Designing a nanobody against a DUF2488 family protein

The site on this DUF2488 family protein from Aphanocapsa feldmannii mixes oily side chains with charges of both signs. A binder has to cover the oily ones without stranding the charges, which give up favorable contact with water when buried. Structures and outcomes here are computed, so every statement about binding is a prediction untested by experiment.

Target sequence: MGIYHFVAASERFLCEEEPLEELLRERTRNYAEHDKAIDFWLVRQPAFLESGAIGPEVDSVPRPAAALISTDRKFITFMKLRLEFVLRGCFEAPSDTIADALASIGN

Starting nanobody: QVQLQESGGGLVQAGGSLRLSCAASGSILSLNRNGWYRQAPGKQRELVAVINQEETGTADSVKGRFTISRDNAKNTVYLQMDSLRPEDTAVYYCNARKRSRFGIRYWGQGTQVTVSS

Modelled complex:
Amino acid sequence: MGIYHFVAASERFLCEEEPLEELLRERTRNYAEHDKAIDFWLVRQPAFLESGAIGPEVDSVPRPAAALISTDRKFITFMKLRLEFVLRGCFEAPSDTIADALASIGN
Amino acid sequence: QVQLQESGGGLVQAGGSLRLSCAASGSILSLNRNGWYRQAPGKQRELVAVINQEETGTADSVKGRFTISRDNAKNTVYLQMDSLRPEDTAVYYCNARKRSRFGIRYWGQGTQVTVSS
Repeated sequence: MGIYHFVAASERFLCEEEPLEELLRERTRNYAEHDKAIDFWLVRQPAFLESGAIGPEVDSVPRPAAALISTDRKFITFMKLRLEFVLRGCFEAPSDTIADALASIGN
Repeated sequence: QVQLQESGGGLVQAGGSLRLSCAASGSILSLNRNGWYRQAPGKQRELVAVINQEETGTADSVKGRFTISRDNAKNTVYLQMDSLRPEDTAVYYCNARKRSRFGIRYWGQGTQVTVSS
């Protein structure tokens, strides 16, 4: 059981319009250099947004959605401040409403 | 209308510290977000630290070494840079943004930071 933080927006915004691939690739490289386990994930069509656990504000996120999820709250804070116009929140998983923090309802 | 002016750059040895200042000519309280970017020769401009009224954030490359802060009474944003490394050598730019329909953005002219080995 753990606490997951996220930013969420349309899949187009997070995966196509923002240059996040290079940022996440560089973060992954840095983690490897410091023997640090990956604690961040970009998930397309994340199941947790449909769970009811987050609240009605998820309705403002256009579908198909994506989320950048991490157990590192400070990283998500940095990304929220960088991206500005995205939904930020957190959730606990596994839970009765969210069995897998990283589950996708698309692929 | 806001104008931003950076100061505090210079030459410093590796392991040293510098404090950059960004003075605003208008009320900084009307701005939703302030940030520090840097650009080394041949590289893309990179956001290194960001602050709003409640929170701060830092990029991985400077985590634990750089601290952003804001003094609303002095209309000034600071970047405290500790444990400096040669790879921190860059021009540092202050940025401010309004969260408005027109998306007004303000940039300073930049201040050079050079870290010698």

Residues are numbered sequentially along each chain, without an antibody numbering scheme. The target presents R27, T77, F78, L81 and R82 on helices, R88 on a strand, and D72, E84 and F85 in loops. In the starting model, the nanobody's CDR2 loop and framework L47 cover F78 and L81. Its R33 and R97 pair with target E84, its E55 with target R88, and its D60 with target R27.

All mutations are in the nanobody. Each mutant is made from and compared with the parent sequence, meaning the best design up to that point.

1. N32 in CDR1 has no lasting contact with the target, and T58 in CDR2 grazes target F78. What do N32R and T58Y do together? Result: The mutant ranks about level with the parent sequence, which is kept. R32 finds no partner, Y58 still only grazes F78, and nanobody A59 loses its contact with that ring. The larger side chains apparently add little in this setting.

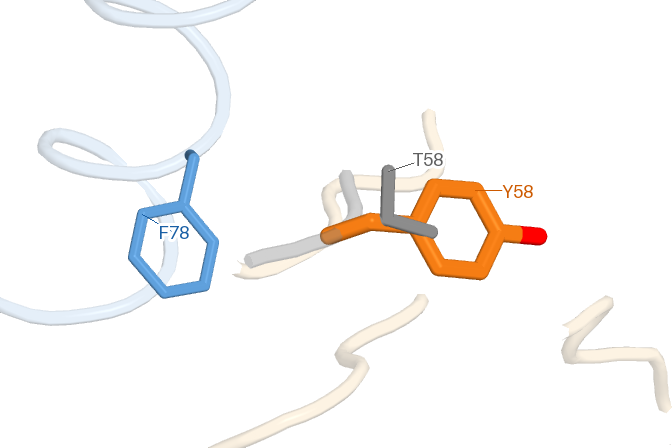
T58Y is shown near target F78, with the old side chain in gray, the new one in orange and the target residue in blue. These views use one predicted model apiece and draw its polar contacts as dashes; only those that persist from model to model count as bonds in the text.

2. In CDR3, R97 lies against target E84 and forms a salt bridge with it, while F102 and R105 make no regular contact. How does a mutant with R97K, F102L and R105E fare? Result: It is predicted to strengthen binding and becomes the parent sequence. K97 keeps the positive charge and the same interactions with E84, and L102 and E105 stay off the target. These contacts do not explain the gain, and no single mutation can be credited.

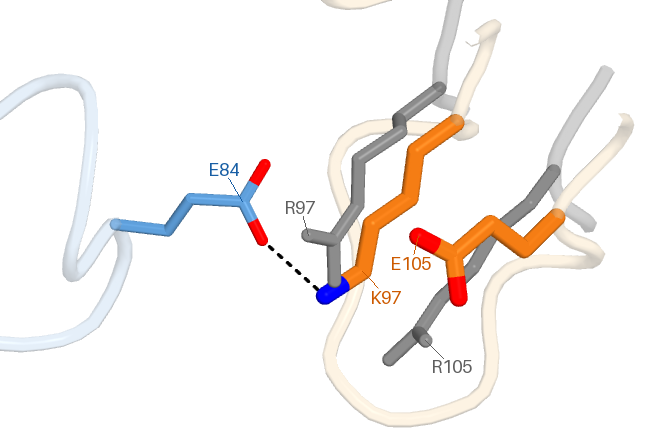
R97K and R105E are shown with target E84.

3. In CDR2, G57 brushes target F78 and L81, and T58 brushes F78. What follows from G57P with T58F? Result: The pair ranks far worse, and no reliable arrangement of the complex emerges. Since mutant 1 tolerates an aromatic ring at 58, suspicion falls on proline, which could crowd the target helix or restrict a backbone that glycine leaves flexible.

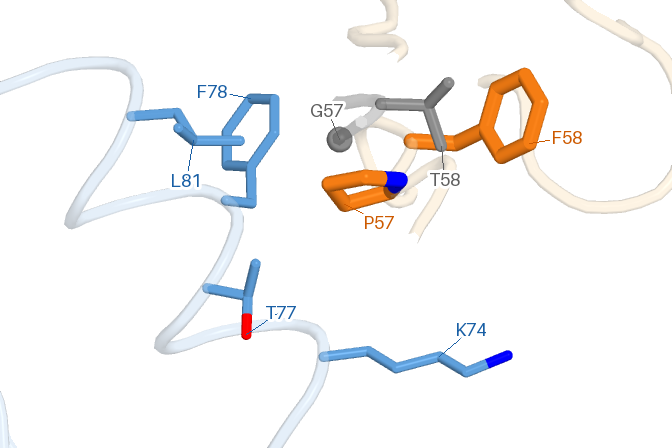
G57P and T58F appear beside target K74, T77, F78 and L81.

4. CDR2 residue E55 rests on target T77 and pairs with R88. Its neighbor T56 skims T77 and L81, and S100 in CDR3 skims F85. What is the effect of E55D, T56A and S100V? Result: The combination is predicted to weaken binding and is dropped. D55 keeps both interactions and also meets L81, A56 stays marginal, and V100 leaves F85. The shorter acid may reach R88 with poorer geometry, but the contacts show no clear cause.

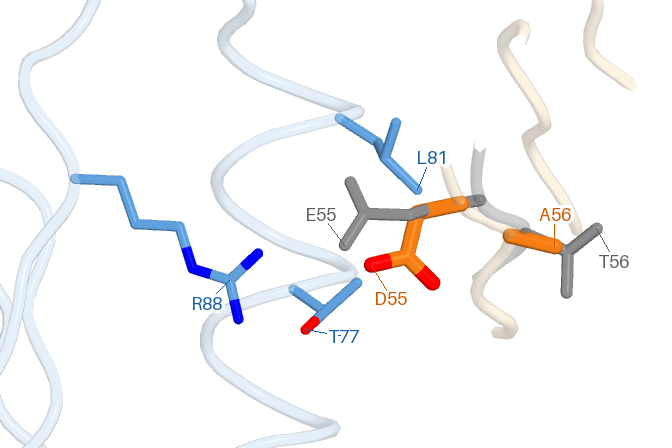
E55D and T56A are drawn with target T77, L81 and R88.

5. G57 sits at the edge of target F78 and L81, and R99 in CDR3 lightly touches F85. How do G57D and R99L compare with the parent sequence? Result: Predicted binding is greatly impaired, and the nanobody's placement becomes uncertain. Aspartate would put both bulk and charge beside an oily surface, though the loss of R99 may also matter.

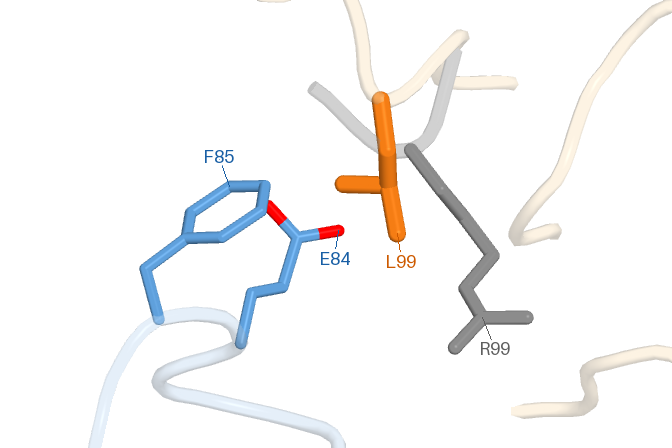
R99L is shown near target E84 and F85, with the mutant laid onto the parent's pose.

6. R33 in CDR1 hydrogen bonds to the backbone of target L81 and R82, and lies along E84 in a salt bridge. In CDR2, N52 contacts L81 and A59 contacts F78. What happens with R33Y, N52S and A59I? Result: This mutant ranks far below the parent sequence and has no dependable docked structure. Tyrosine cannot reproduce arginine's charge or its spread of hydrogen bond donors, a plausible cause, but the two CDR2 mutations could contribute.

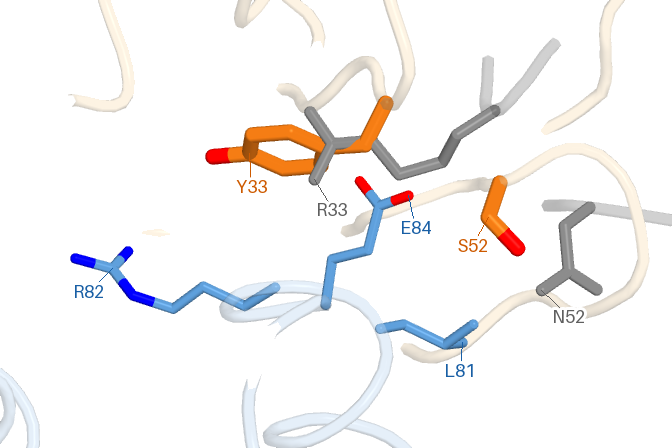
R33Y and N52S are shown with target L81, R82 and E84.

7. A59 sits against target F78, while in CDR3 S100 grazes F85 and R101 rests on it. What do A59I, S100K and R101Y do? Result: They are predicted to weaken binding sharply. I59 still meets F78 and K100 now lies against F85, but Y101 loses the target. Lysine may be a poor substitute for the lost arginine contact, or branched isoleucine may fit less well than alanine.

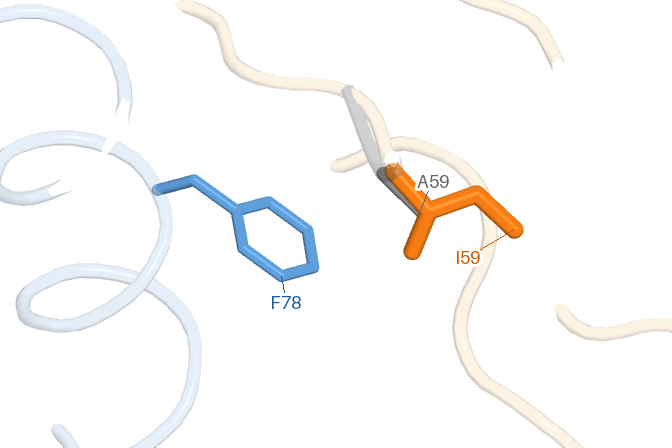
A59I is shown beside target F78.

8. G57 lightly contacts target F78 and L81, as R99 does F85. Where does a mutant with G57N and R99G rank? Result: Far worse, with no trustworthy binding orientation. Asparagine is neutral, so charge at 57 cannot be the common explanation for mutants 3, 5 and 8. A need for glycine's size or flexibility fits all three, although R99 is again changed alongside it.

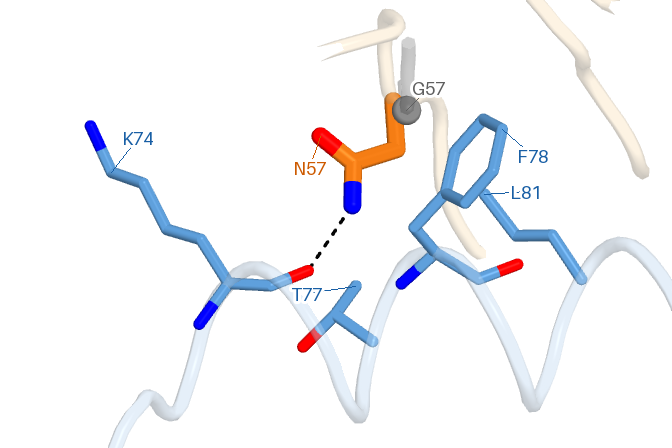
G57N is drawn with target K74, T77, F78 and L81.

9. R33 holds the target backbone at L81 and R82 and shares E84 with K97, while N52 lies against L81. What comes of R33N, N52W and K97R? Result: The prediction is for much weaker binding, and the complex is too uncertain to read contacts from. The starting design accommodates R97, so likelier causes are the short, uncharged side chain at 33 and the bulky tryptophan at 52.

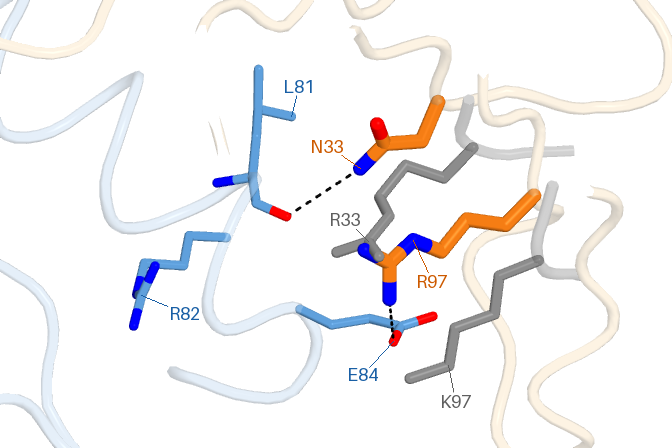
R33N and K97R appear with target L81, R82 and E84.

10. R33 engages target L81, R82 and E84, while T56 skims T77 and L81, and G57 skims F78 and L81. How do R33N, T56I and G57I fare? Result: The mutant ranks much worse and finds no convincing position on the target. Isoleucine suits an oily patch in principle, but there may be no room for it here. The loss of R33 could also account for the outcome.

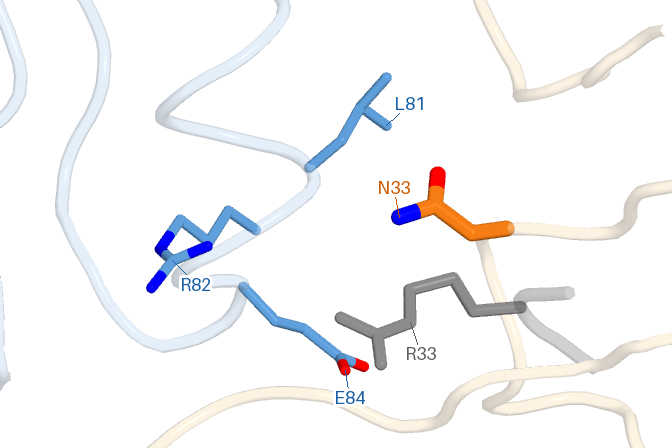
R33N is shown near target L81, R82 and E84.

11. R33 bonds to the target backbone and to E84, and R101 lies on F85. What is expected of R33N with R101M? Result: The pair is predicted to impair binding severely. N33 hydrogen bonds to the L81 backbone and to E84, but cannot form a salt bridge. Nanobody K97 leaves E84 for the R82 backbone, M101 loses F85, and A59 loses F78. Target E84 is thus left without a charged partner, which probably costs more than a neutral hydrogen bond returns. The loss at 101, shared with mutant 7, may add to this.

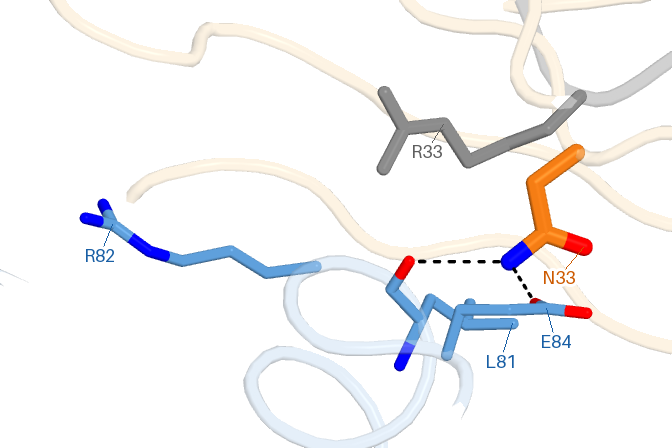
R33N is drawn alongside target L81, R82 and E84.

12. E55 contacts target T77 and pairs with R88, G57 borders F78 and L81, and S100 borders F85. What do E55S, G57Y and S100M do? Result: The ranking falls steeply, and no binding arrangement is well supported. Serine gives up the charge that complements R88, and tyrosine puts a large ring in glycine's place. Every replacement of G57 has gone this way, though none is tested alone.

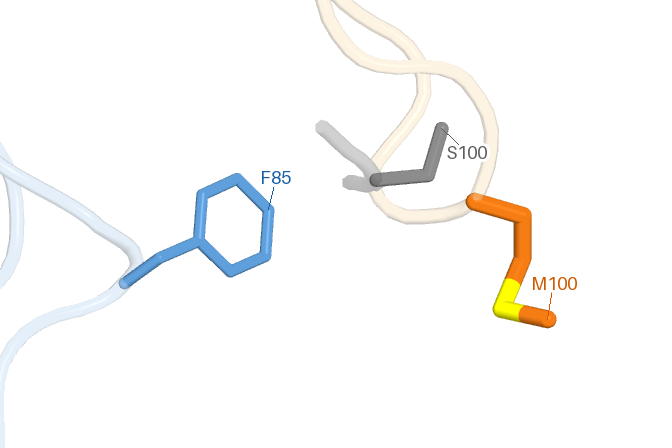
S100M is shown near target F85, with the mutant laid onto the parent's pose.

13. N32 makes no regular target contact, T56 grazes T77 and L81, and T58 grazes F78. What is the effect of N32R, T56S and T58Y? Result: The three are predicted to improve binding and are carried forward. R32 forms a salt bridge with target E84 and lies against F85, while S56 and Y58 remain peripheral. Nanobody R33 gives up its own salt bridge to E84, A59 loses F78, and E55 gains L81. Arginine at 32 plausibly helps by serving both an acid and an aromatic ring. Yet N32R and T58Y bring no gain in mutant 1, so their value seems to depend on T56S or the CDR3 mutations adopted since.

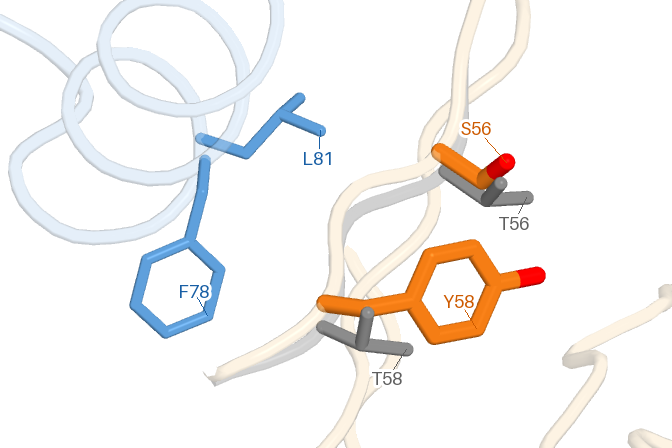
T56S and T58Y are shown with target F78 and L81.

14. In the new parent sequence, neither S100 nor G103 of CDR3 keeps contact with the target. What follows from S100V and G103D? Result: The mutant ranks better and becomes the parent sequence. Neither new side chain engages the target, but nanobody L102 now rests on F85 and A59 returns to F78. An indirect effect on loop shape could explain this. S100V also occurs in the poorer mutant 4, so valine is no guarantee of a gain.

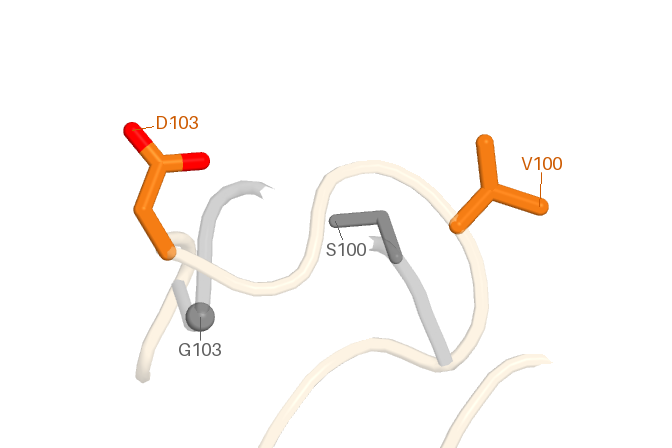
S100V and G103D are shown, with no target residue near enough to be drawn.

15. I28 and N34 in CDR1 and K98 in CDR3 all lack lasting target contacts. How do I28L, N34L and K98D fare? Result: Binding is predicted to strengthen, and all three join the parent sequence. The new residues also stay off the target, and E55 loses its contact with L81. The interface offers no explanation, though better support for the loops is possible.

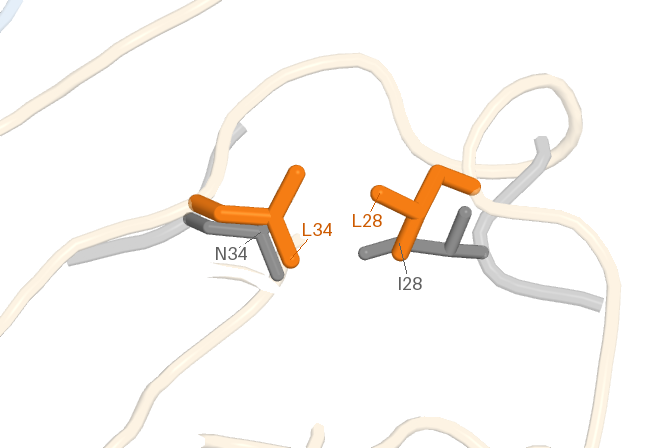
I28L and N34L are shown, with no target residue within drawing range.

16. R32 pairs with target E84, N52 lies against L81, and E55 contacts T77 and pairs with R88. What happens with R32K, N52S and E55D? Result: The mutant ranks far worse, and its docking cannot be trusted. Every charge is preserved, but all three side chains shrink, so reach and hydrogen bond geometry probably matter too. N52S and E55D each occur in an earlier poorer mutant, and the blame cannot be divided.

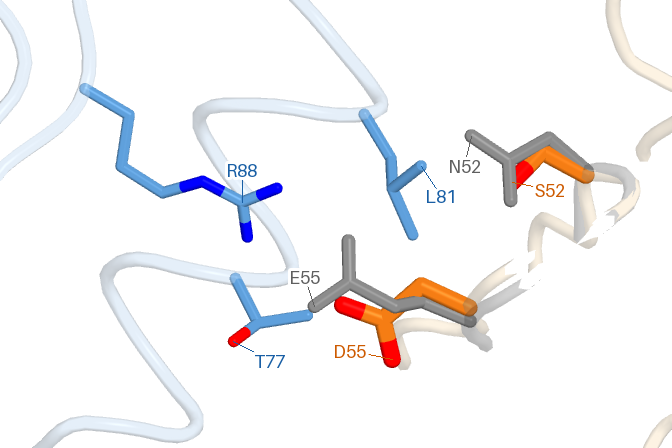
E55D and N52S are shown with target T77, L81 and R88, the mutant being laid onto the parent's pose.

17. R32 and K97 both form salt bridges with target E84, and K97 also lies against it. What do R32N and K97R, which restore the starting residues, do here? Result: They are predicted to weaken binding greatly, and the parent sequence stands. N32 only grazes E84, while R97 keeps the salt bridge and adds contact with F85. Nanobody R33 regains its bridge to E84 but loses its hydrogen bond to the L81 backbone, and framework K63 parts from target D72. E84 still has positive partners, so their exact arrangement appears to count.

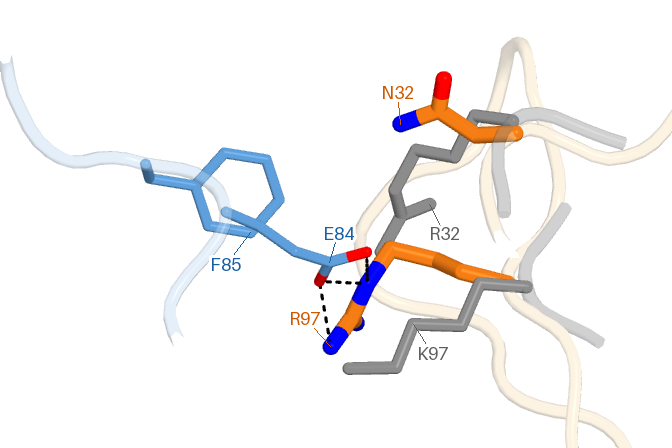
K97R and R32N are drawn with target E84 and F85.

The best design is mutant 15, which accumulates the mutations of mutants 2, 13, 14 and 15. It ranks far better than the start, and its interface is modelled with confidence.

Final sequence: QVQLQESGGGLVQAGGSLRLSCAASGSLLSLRRLGWYRQAPGKQRELVAVINQEESGYADSVKGRFTISRDNAKNTVYLQMDSLRPEDTAVYYCNAKDRVRLDIEYWGQGTQVTVSS

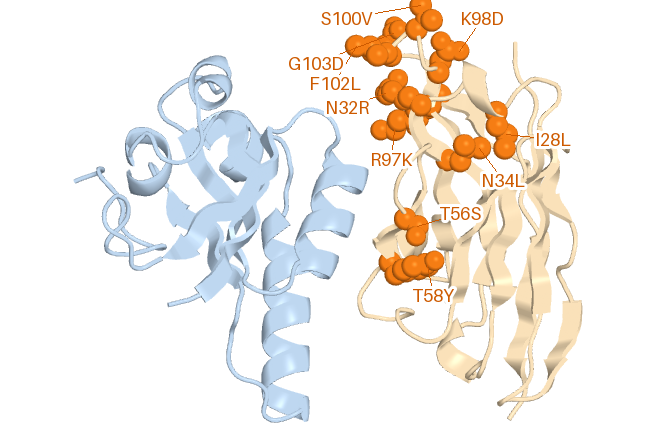
The whole final complex is shown with the target in pale blue, the nanobody in pale orange and the side chains that differ from the start as orange spheres.

The predictions favor a binder that surrounds target E84 with long, positive side chains. Nanobody R32 and K97 supply the salt bridges, while R33 lies along E84 and hydrogen bonds to the backbone of L81 and R82. On the oily patch at target F78 and L81, they favor the modest side chains of L47, V50, N52 and A59, with glycine at 57, and nonpolar L102 covers target F85. Around this patch, complementary charges complete the site: nanobody E55 pairs with target R88, D60 with R27, and K63 with D72, although K63 also sits near the like charge of R27.

The predictions disfavor replacing G57, R33 or N52, shortening E55, and undoing the R32 and K97 pair. Mutants that replace R99 or R101 also rank poorly, though neither residue is among the final design's main contacts. Because the mutations come in groups, these preferences are inferences, best supported at 57 and 33, where different replacements in different combinations all rank far worse.